# Side-chain swaps in a minibinder against a halobacterial output domain

The binder covered a stretch of the target where a β-strand runs beside a hydrophobic, largely helical patch bordered by acidic residues. The target was a halobacterial output domain-containing protein from Halobacteriales, and the 91-residue minibinder met it mainly through its own third and fourth strands.

Target sequence: MSEVIRKHDFRSDSLLSPAEAVCTTIAEALADAEGVSPLDIDPLYESVDVDALGRFLDTVDPDDDVSVAFTHGEWAVTVHADGRVVVDGT

Starting binder: GPVPRRTYRVRVRARAKGGKKGKIKIKVTLSDDEDDDDDEEVLVEFELNLKPSRFGTLSITYSITTDKEDAKVRVEVEKDNDDVEVEEVEV

The two are predicted to dock like this:
């Protein structure tokens, strides 16, 4: 029970910047994994440049097999170009 | 037929030693083996932030369509201080 798959379409909200959309989705996935509010998740900038992540994902084709994985606390976070966020325990 | 799709997997593992934060900048480029000076294409530049004495990992899987059969992917890693240790770079 160490894997959480949270799928939100961080590409569907034209009002959020790419960084805001991906950051929100990651925080929600981590909160689901930990059983807490997204507001209780440690800031993602402690682990990854969220602006760079958002820009990169915005430039790639969502249908390409592109993903970025990084660690945040005890979790392995994988963000896929198609909008999926996977959280797995380390 | 269609131009082949190549998948590149870049993995970087690093940690900040010495009790202060670390940062690494990772630059991934695609180059033609035949002429590898001015033909480089930057695929991504990305930063990984490291808490003191913690490991951080970055994995990027990237698929591109290229007609360059001998294309090379290069990974350059730049550290913000000498106490950052890069332990693994895989392409």

All structures and outcomes here came from a structural model, so they are plausible predictions that have not been checked by experiment. Each variant was compared with the parent sequence, the best design at that point. Residues belong to the binder unless assigned to the target.

## L43->I

Swapping L43 for isoleucine left predicted affinity essentially unchanged. Neither isomer made lasting contact with the target from this third-strand position. Nearby F46 picked up a contact with target F56, to no evident benefit, and the swap was not kept.

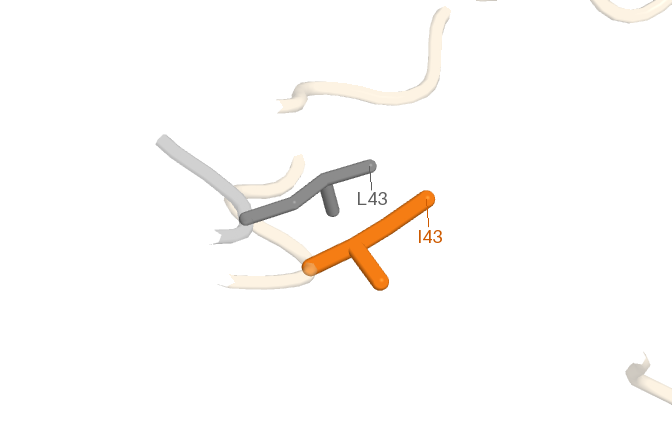
L43->I, with the old side chain gray and the new one orange; target residues, blue in other close-ups, are too distant to appear. The close-ups each come from a single predicted structure, whose polar contacts are dashed; some don't hold up in repeat predictions, and the text doesn't count them.

## F46->G

F46->G was predicted to impair binding. From the third strand, the phenyl ring had rested against target V48, A52, L53 and V68. With glycine the binder could not be placed reliably, probably because that hydrophobic patch had lost its partner.

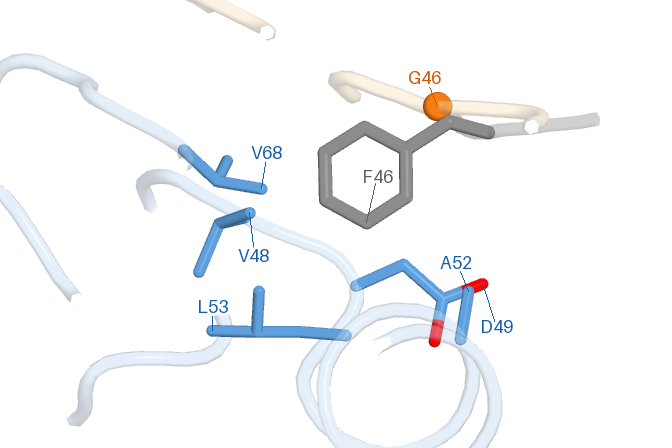
F46->G superimposed on the parent's pose, with target V48, D49, A52, L53 and V68.

## R5->E, L58->D and I60->V

Together, R5->E, L58->D and I60->V lowered predicted affinity. R5, on the first strand, had formed a salt bridge with target D64, while L58 and I60 on the fourth had grazed the target's strand around V68. No dependable binding mode remained. Adding carboxylates against an acidic target was a likely cause, though the swaps were not tested separately.

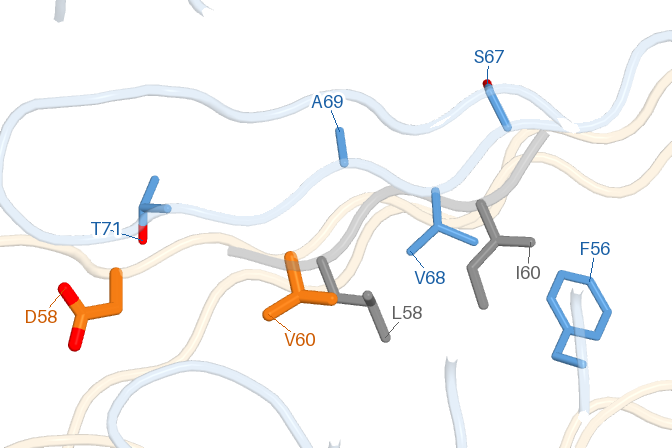
I60->V and L58->D overlaid on the parent's pose, with target F56, S67, V68, A69 and T71.

## V44->A, N49->K and Y62->S

With V44->A, N49->K and Y62->S, the modelled interface improved greatly, and this variant became the parent sequence. On the third strand, K49 preserved the asparagine's hydrogen bonds to the backbone of target Y45 and S47 and added packing against that serine. The smaller A44 still touched target F56, while S62 on the fourth strand kept target V66 but gave up the tyrosine's contact with target F56.

Elsewhere, F46 exchanged target V48 for target F56, and E47 gained a backbone hydrogen bond with target D49. Less bulk may have let the chains settle together, but no single swap can take the credit.

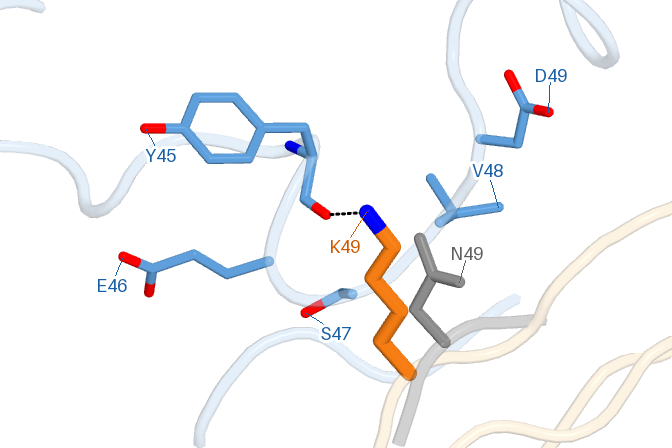
N49->K beside target Y45, E46, S47, V48 and D49.

## G56->Y

G56->Y was expected to reduce affinity. The fourth-strand glycine had lain just within reach of target T71. Tyrosine instead brushed target E46 and S47, and K49 lost its backbone pairing with target S47, suggesting that the ring disturbed its neighbours while gaining little itself.

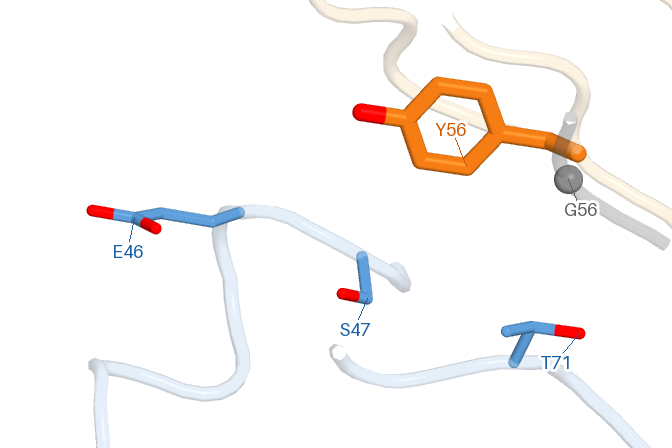
G56->Y with target E46, S47 and T71.

## G56->N

Asparagine in place of G56 made no appreciable difference to predicted binding. It hydrogen-bonded to the backbone of target S47 and T71 and leaned against the latter. The site apparently had room for a modest polar group, but the added contacts brought no net gain, and glycine stayed.

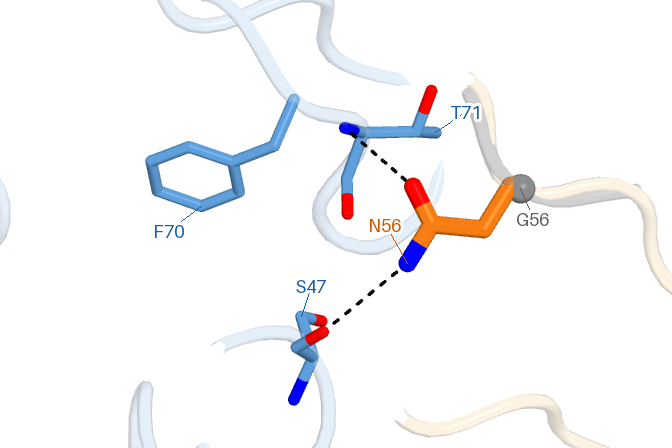
G56->N with target S47, F70 and T71.

## A44->H

Predicted affinity was much lower after A44->H. Histidine touched target F56 as alanine had, but I60 lost its contact with that ring. The larger, more polar imidazole probably crowded a spot shared by both binder strands.

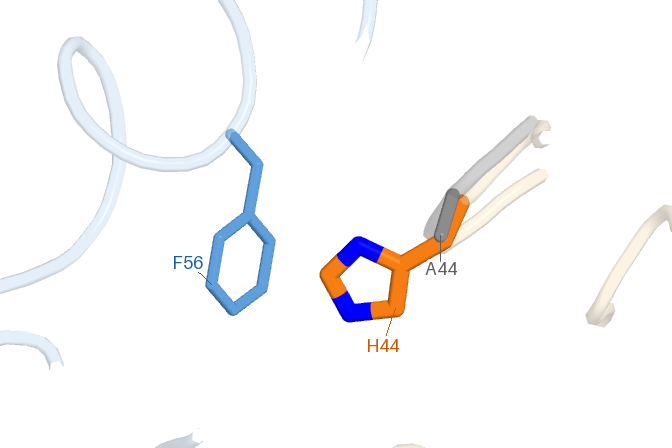
A44->H next to target F56.

## R5->K, Y8->L and F55->M

The modelled interface deteriorated sharply with R5->K, Y8->L and F55->M. Lysine retained the salt bridge to target D64. The glancing contacts of Y8 with target F56 and of F55 with target T71 disappeared, as did the backbone bond between E47 and target D49. These modest losses did not readily explain so large an effect.

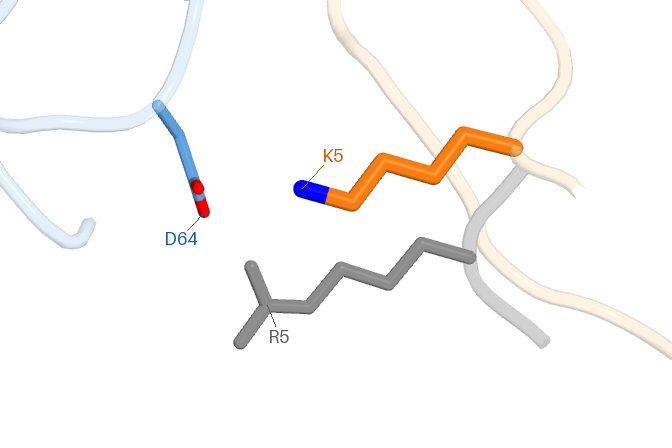
R5->K next to target D64.

## E45->S

E45->S was predicted to leave binding about the same and was not carried forward. Both side chains only skimmed target A52 from the third strand. E47 lost its backbone bond to target D49 here too, so that bond seemed dispensable.

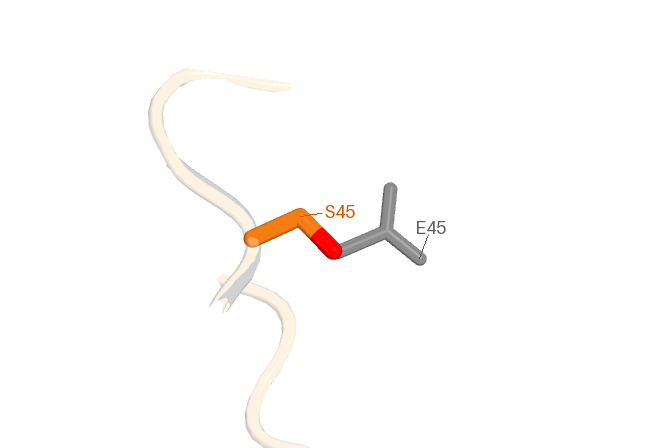
E45->S, with no target residue near enough to show.

## L58->E

L58->E was predicted to impair binding severely. Leucine had made only light contact with target V68, A69 and F70, yet glutamate left no convincing complex. A charge beside these nonpolar residues may be costly to bury, or may unsettle the binder's own sheet. Either would also fit the earlier variant containing D58.

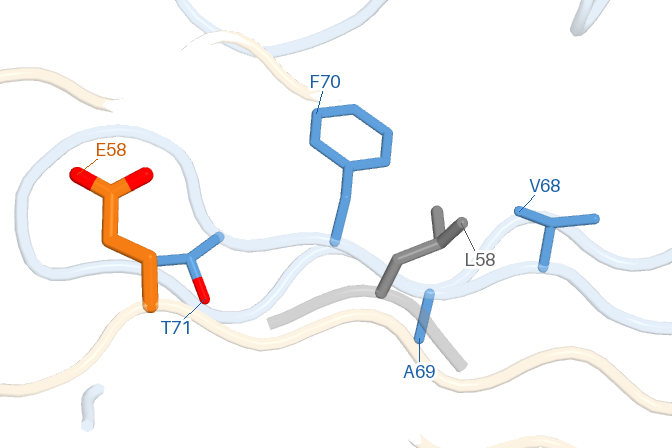
L58->E placed on the parent's pose, with target V68, A69, F70 and T71.

## F46->D

Replacing F46 with aspartate was expected to reduce affinity greatly. The ring had lain against target A52, L53, F56 and V68, and without it the binder's position became uncertain. A carboxylate would presumably have to shed water there with no compensating partner.

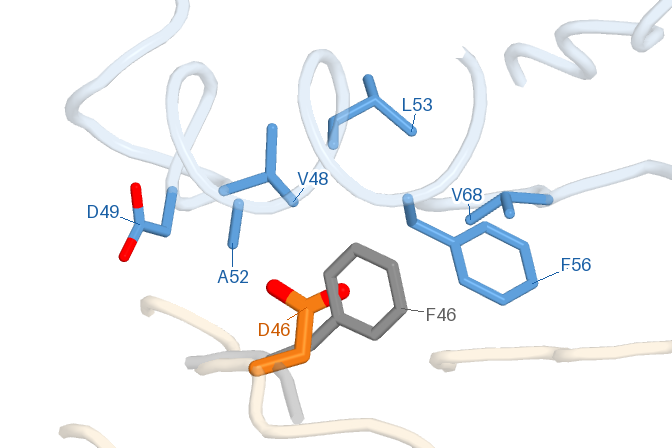
F46->D overlaid on the parent's pose, with target V48, D49, A52, L53, F56 and V68.

## F46->T

For F46->T, predicted affinity was far lower. The ring's hydrophobic contacts again gave way to an ill-defined complex. Threonine is uncharged and suits strands, so it was probably just too short and polar for this patch.

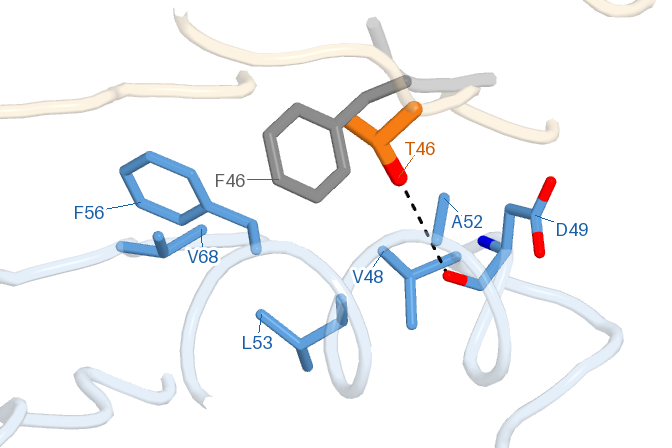
F46->T among target V48, D49, A52, L53, F56 and V68.

## K51->H

The modelled interface was about as good with K51->H as without it. This loop lysine had formed salt bridges with target D42 and E46, whereas histidine hydrogen-bonded to the backbone of target E46. Such ion pairs, likely exposed to water, seemed replaceable, and lysine remained in the parent sequence.

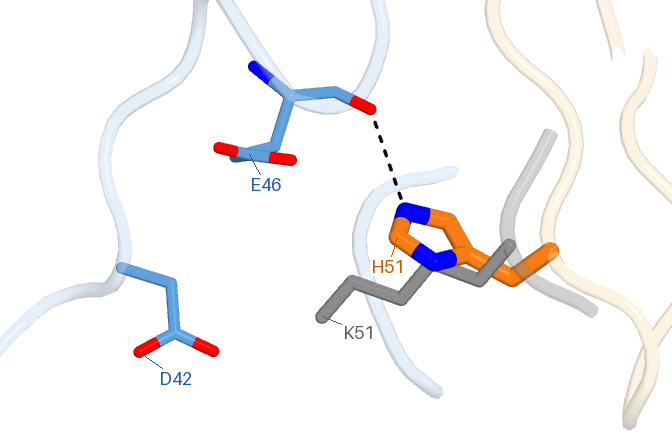
K51->H with target D42 and E46.

## E45->K, F46->W and E47->L

The combination of E45->K, F46->W and E47->L was predicted to impair binding. K45 stayed at the fringe of target A52. Tryptophan kept the phenylalanine's partners and added target V48, while L47 lay against target D49 without the earlier backbone bond. A44 lost touch with target F56, hinting that the indole wedged the surfaces apart, although its effect was not isolated.

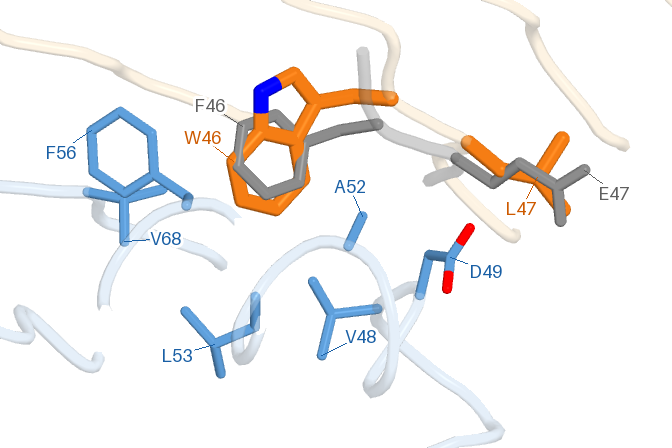
F46->W and E47->L with target V48, D49, A52, L53, F56 and V68.

## E47->T

E47->T was expected to enhance affinity and entered the parent sequence. The glutamate had paired through its backbone with target D49, holding like charges close together. Threonine kept that hydrogen bond without the charge. Relief of repulsion was the likely gain, perhaps helped by a β-branched residue's preference for strands.

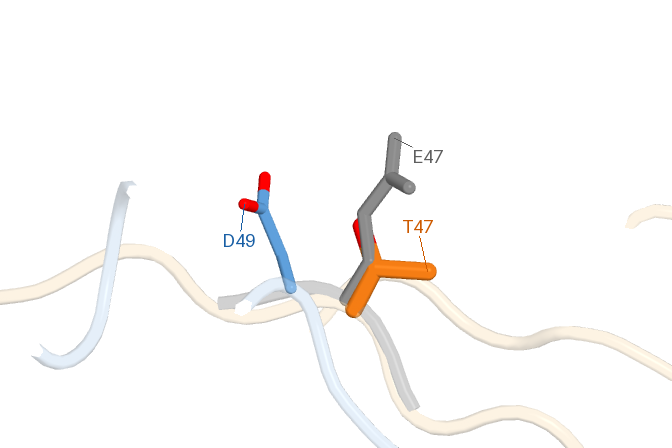
E47->T beside target D49.

## R54->W

With R54->W, the modelled interface deteriorated. The fourth-strand arginine had hovered near target G73 and E74. Tryptophan settled against that glycine, but K51 lost its salt bridge to target D42. A positive charge may have been worth more near this acidic edge than the added packing.

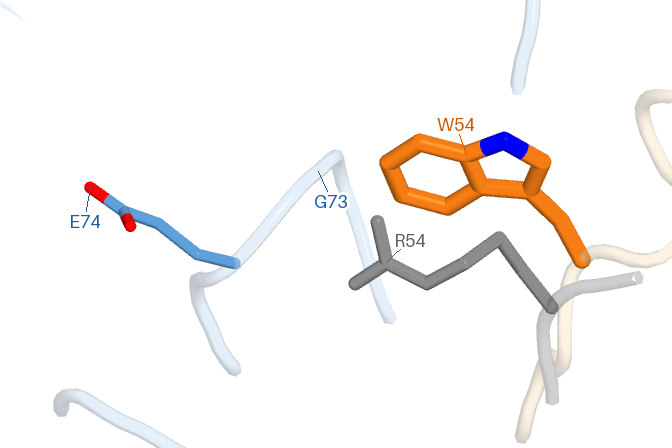
R54->W with target G73 and E74.

## F46->L

Predicted affinity was higher with F46->L, which was carried forward. Leucine held on to target A52 and V68 but no longer reached target L53 or F56. T47 traded its backbone bond with target D49 for packing, and S63 gained a hydrogen bond to target D64. Unlike glycine, aspartate or threonine, leucine offered a substantial hydrophobic side chain, and it may have fitted more easily than an aromatic ring.

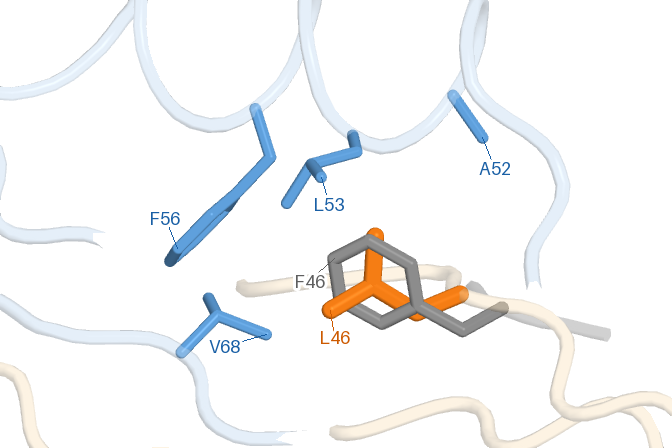
F46->L with target A52, L53, F56 and V68.

## S59->E

S59->E had little effect on predicted affinity, so serine was retained. Both residues paired with target A69 through the backbone. Side chains alternate faces along a strand, which may explain why glutamate was tolerated here but not at binder position 58.

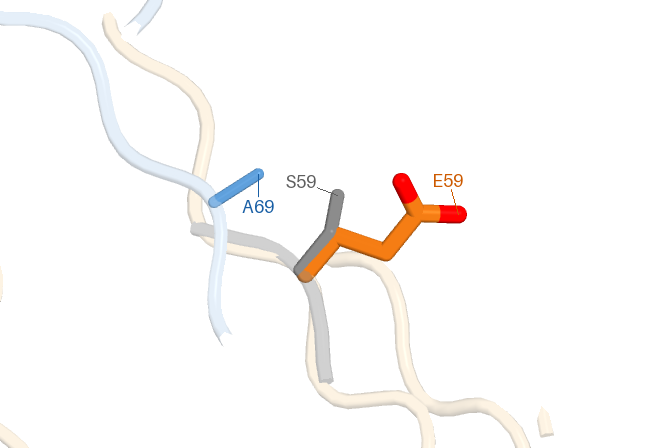
S59->E beside target A69.

## R5->A, L46->K and S63->T

Introducing R5->A, L46->K and S63->T was expected to reduce affinity drastically. R5 had formed salt bridges with target D61 and D64, L46 had covered target A52 and V68, and S63 had bonded to target D64. The variant had no reliable placement. Lysine on the hydrophobic patch was a plausible cause, but the other swaps could have contributed.

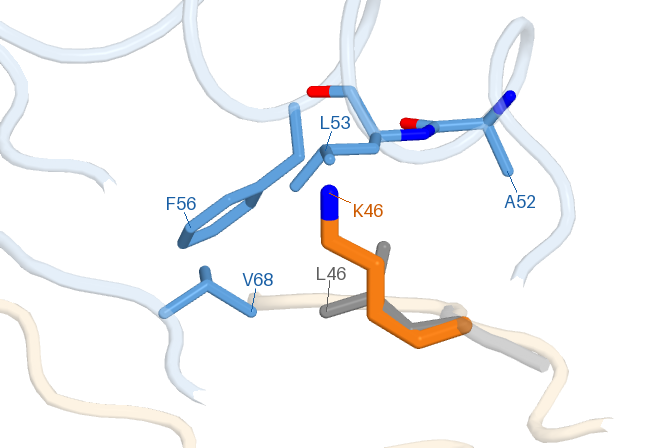
L46->K superimposed on the parent's pose, with target A52, L53, F56 and V68.

## The resulting design: V44->A, F46->L, E47->T, N49->K and Y62->S

The best design carried these five swaps. Its interface was modelled with confidence, and its predicted binding was far better than that of the starting binder.

Final binder: GPVPRRTYRVRVRARAKGGKKGKIKIKVTLSDDEDDDDDEEVLAELTLKLKPSRFGTLSITSSITTDKEDAKVRVEVEKDNDDVEVEEVEV

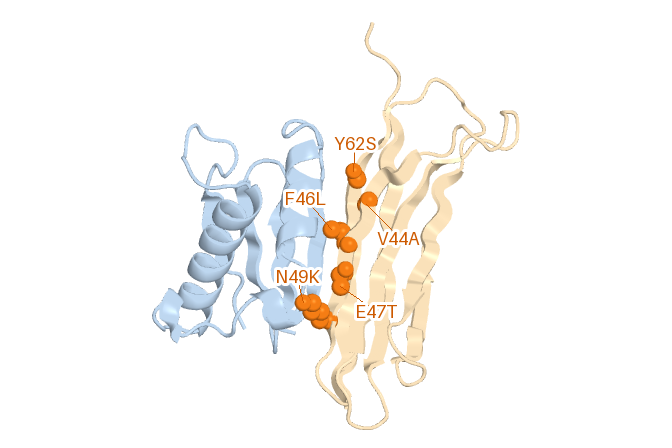
The whole final complex, with the target pale blue, the binder pale orange and the side chains changed from the start as orange spheres.

## What this target wants from a binder

The predictions favored backbone pairing around a compact hydrophobic centre. Binder T57, S59 and T61 paired with target T71, A69 and S67, and binder K49 with target S47. Between them, L46 covered target A52 and V68, while A44 and I60 met target F56. Position 46 did best with leucine, followed by phenylalanine, and position 58 with its original leucine. Small residues at 44 and 62 and lysine at 49 were favored as a set.

Around the acidic rim, the models preferred neutral threonine to glutamate at 47, opposite target D49. The best design also kept R5 near target D61 and D64, R54 near target E74, and K51 near target E46, though histidine served about equally at 51.

The predictions disfavored tiny, polar or charged residues at 46, acids at 58, and bulky rings at 44, 54 and 56. Extra contacts alone did not ensure higher predicted affinity; matching each side chain's size and charge to its site appeared to matter more.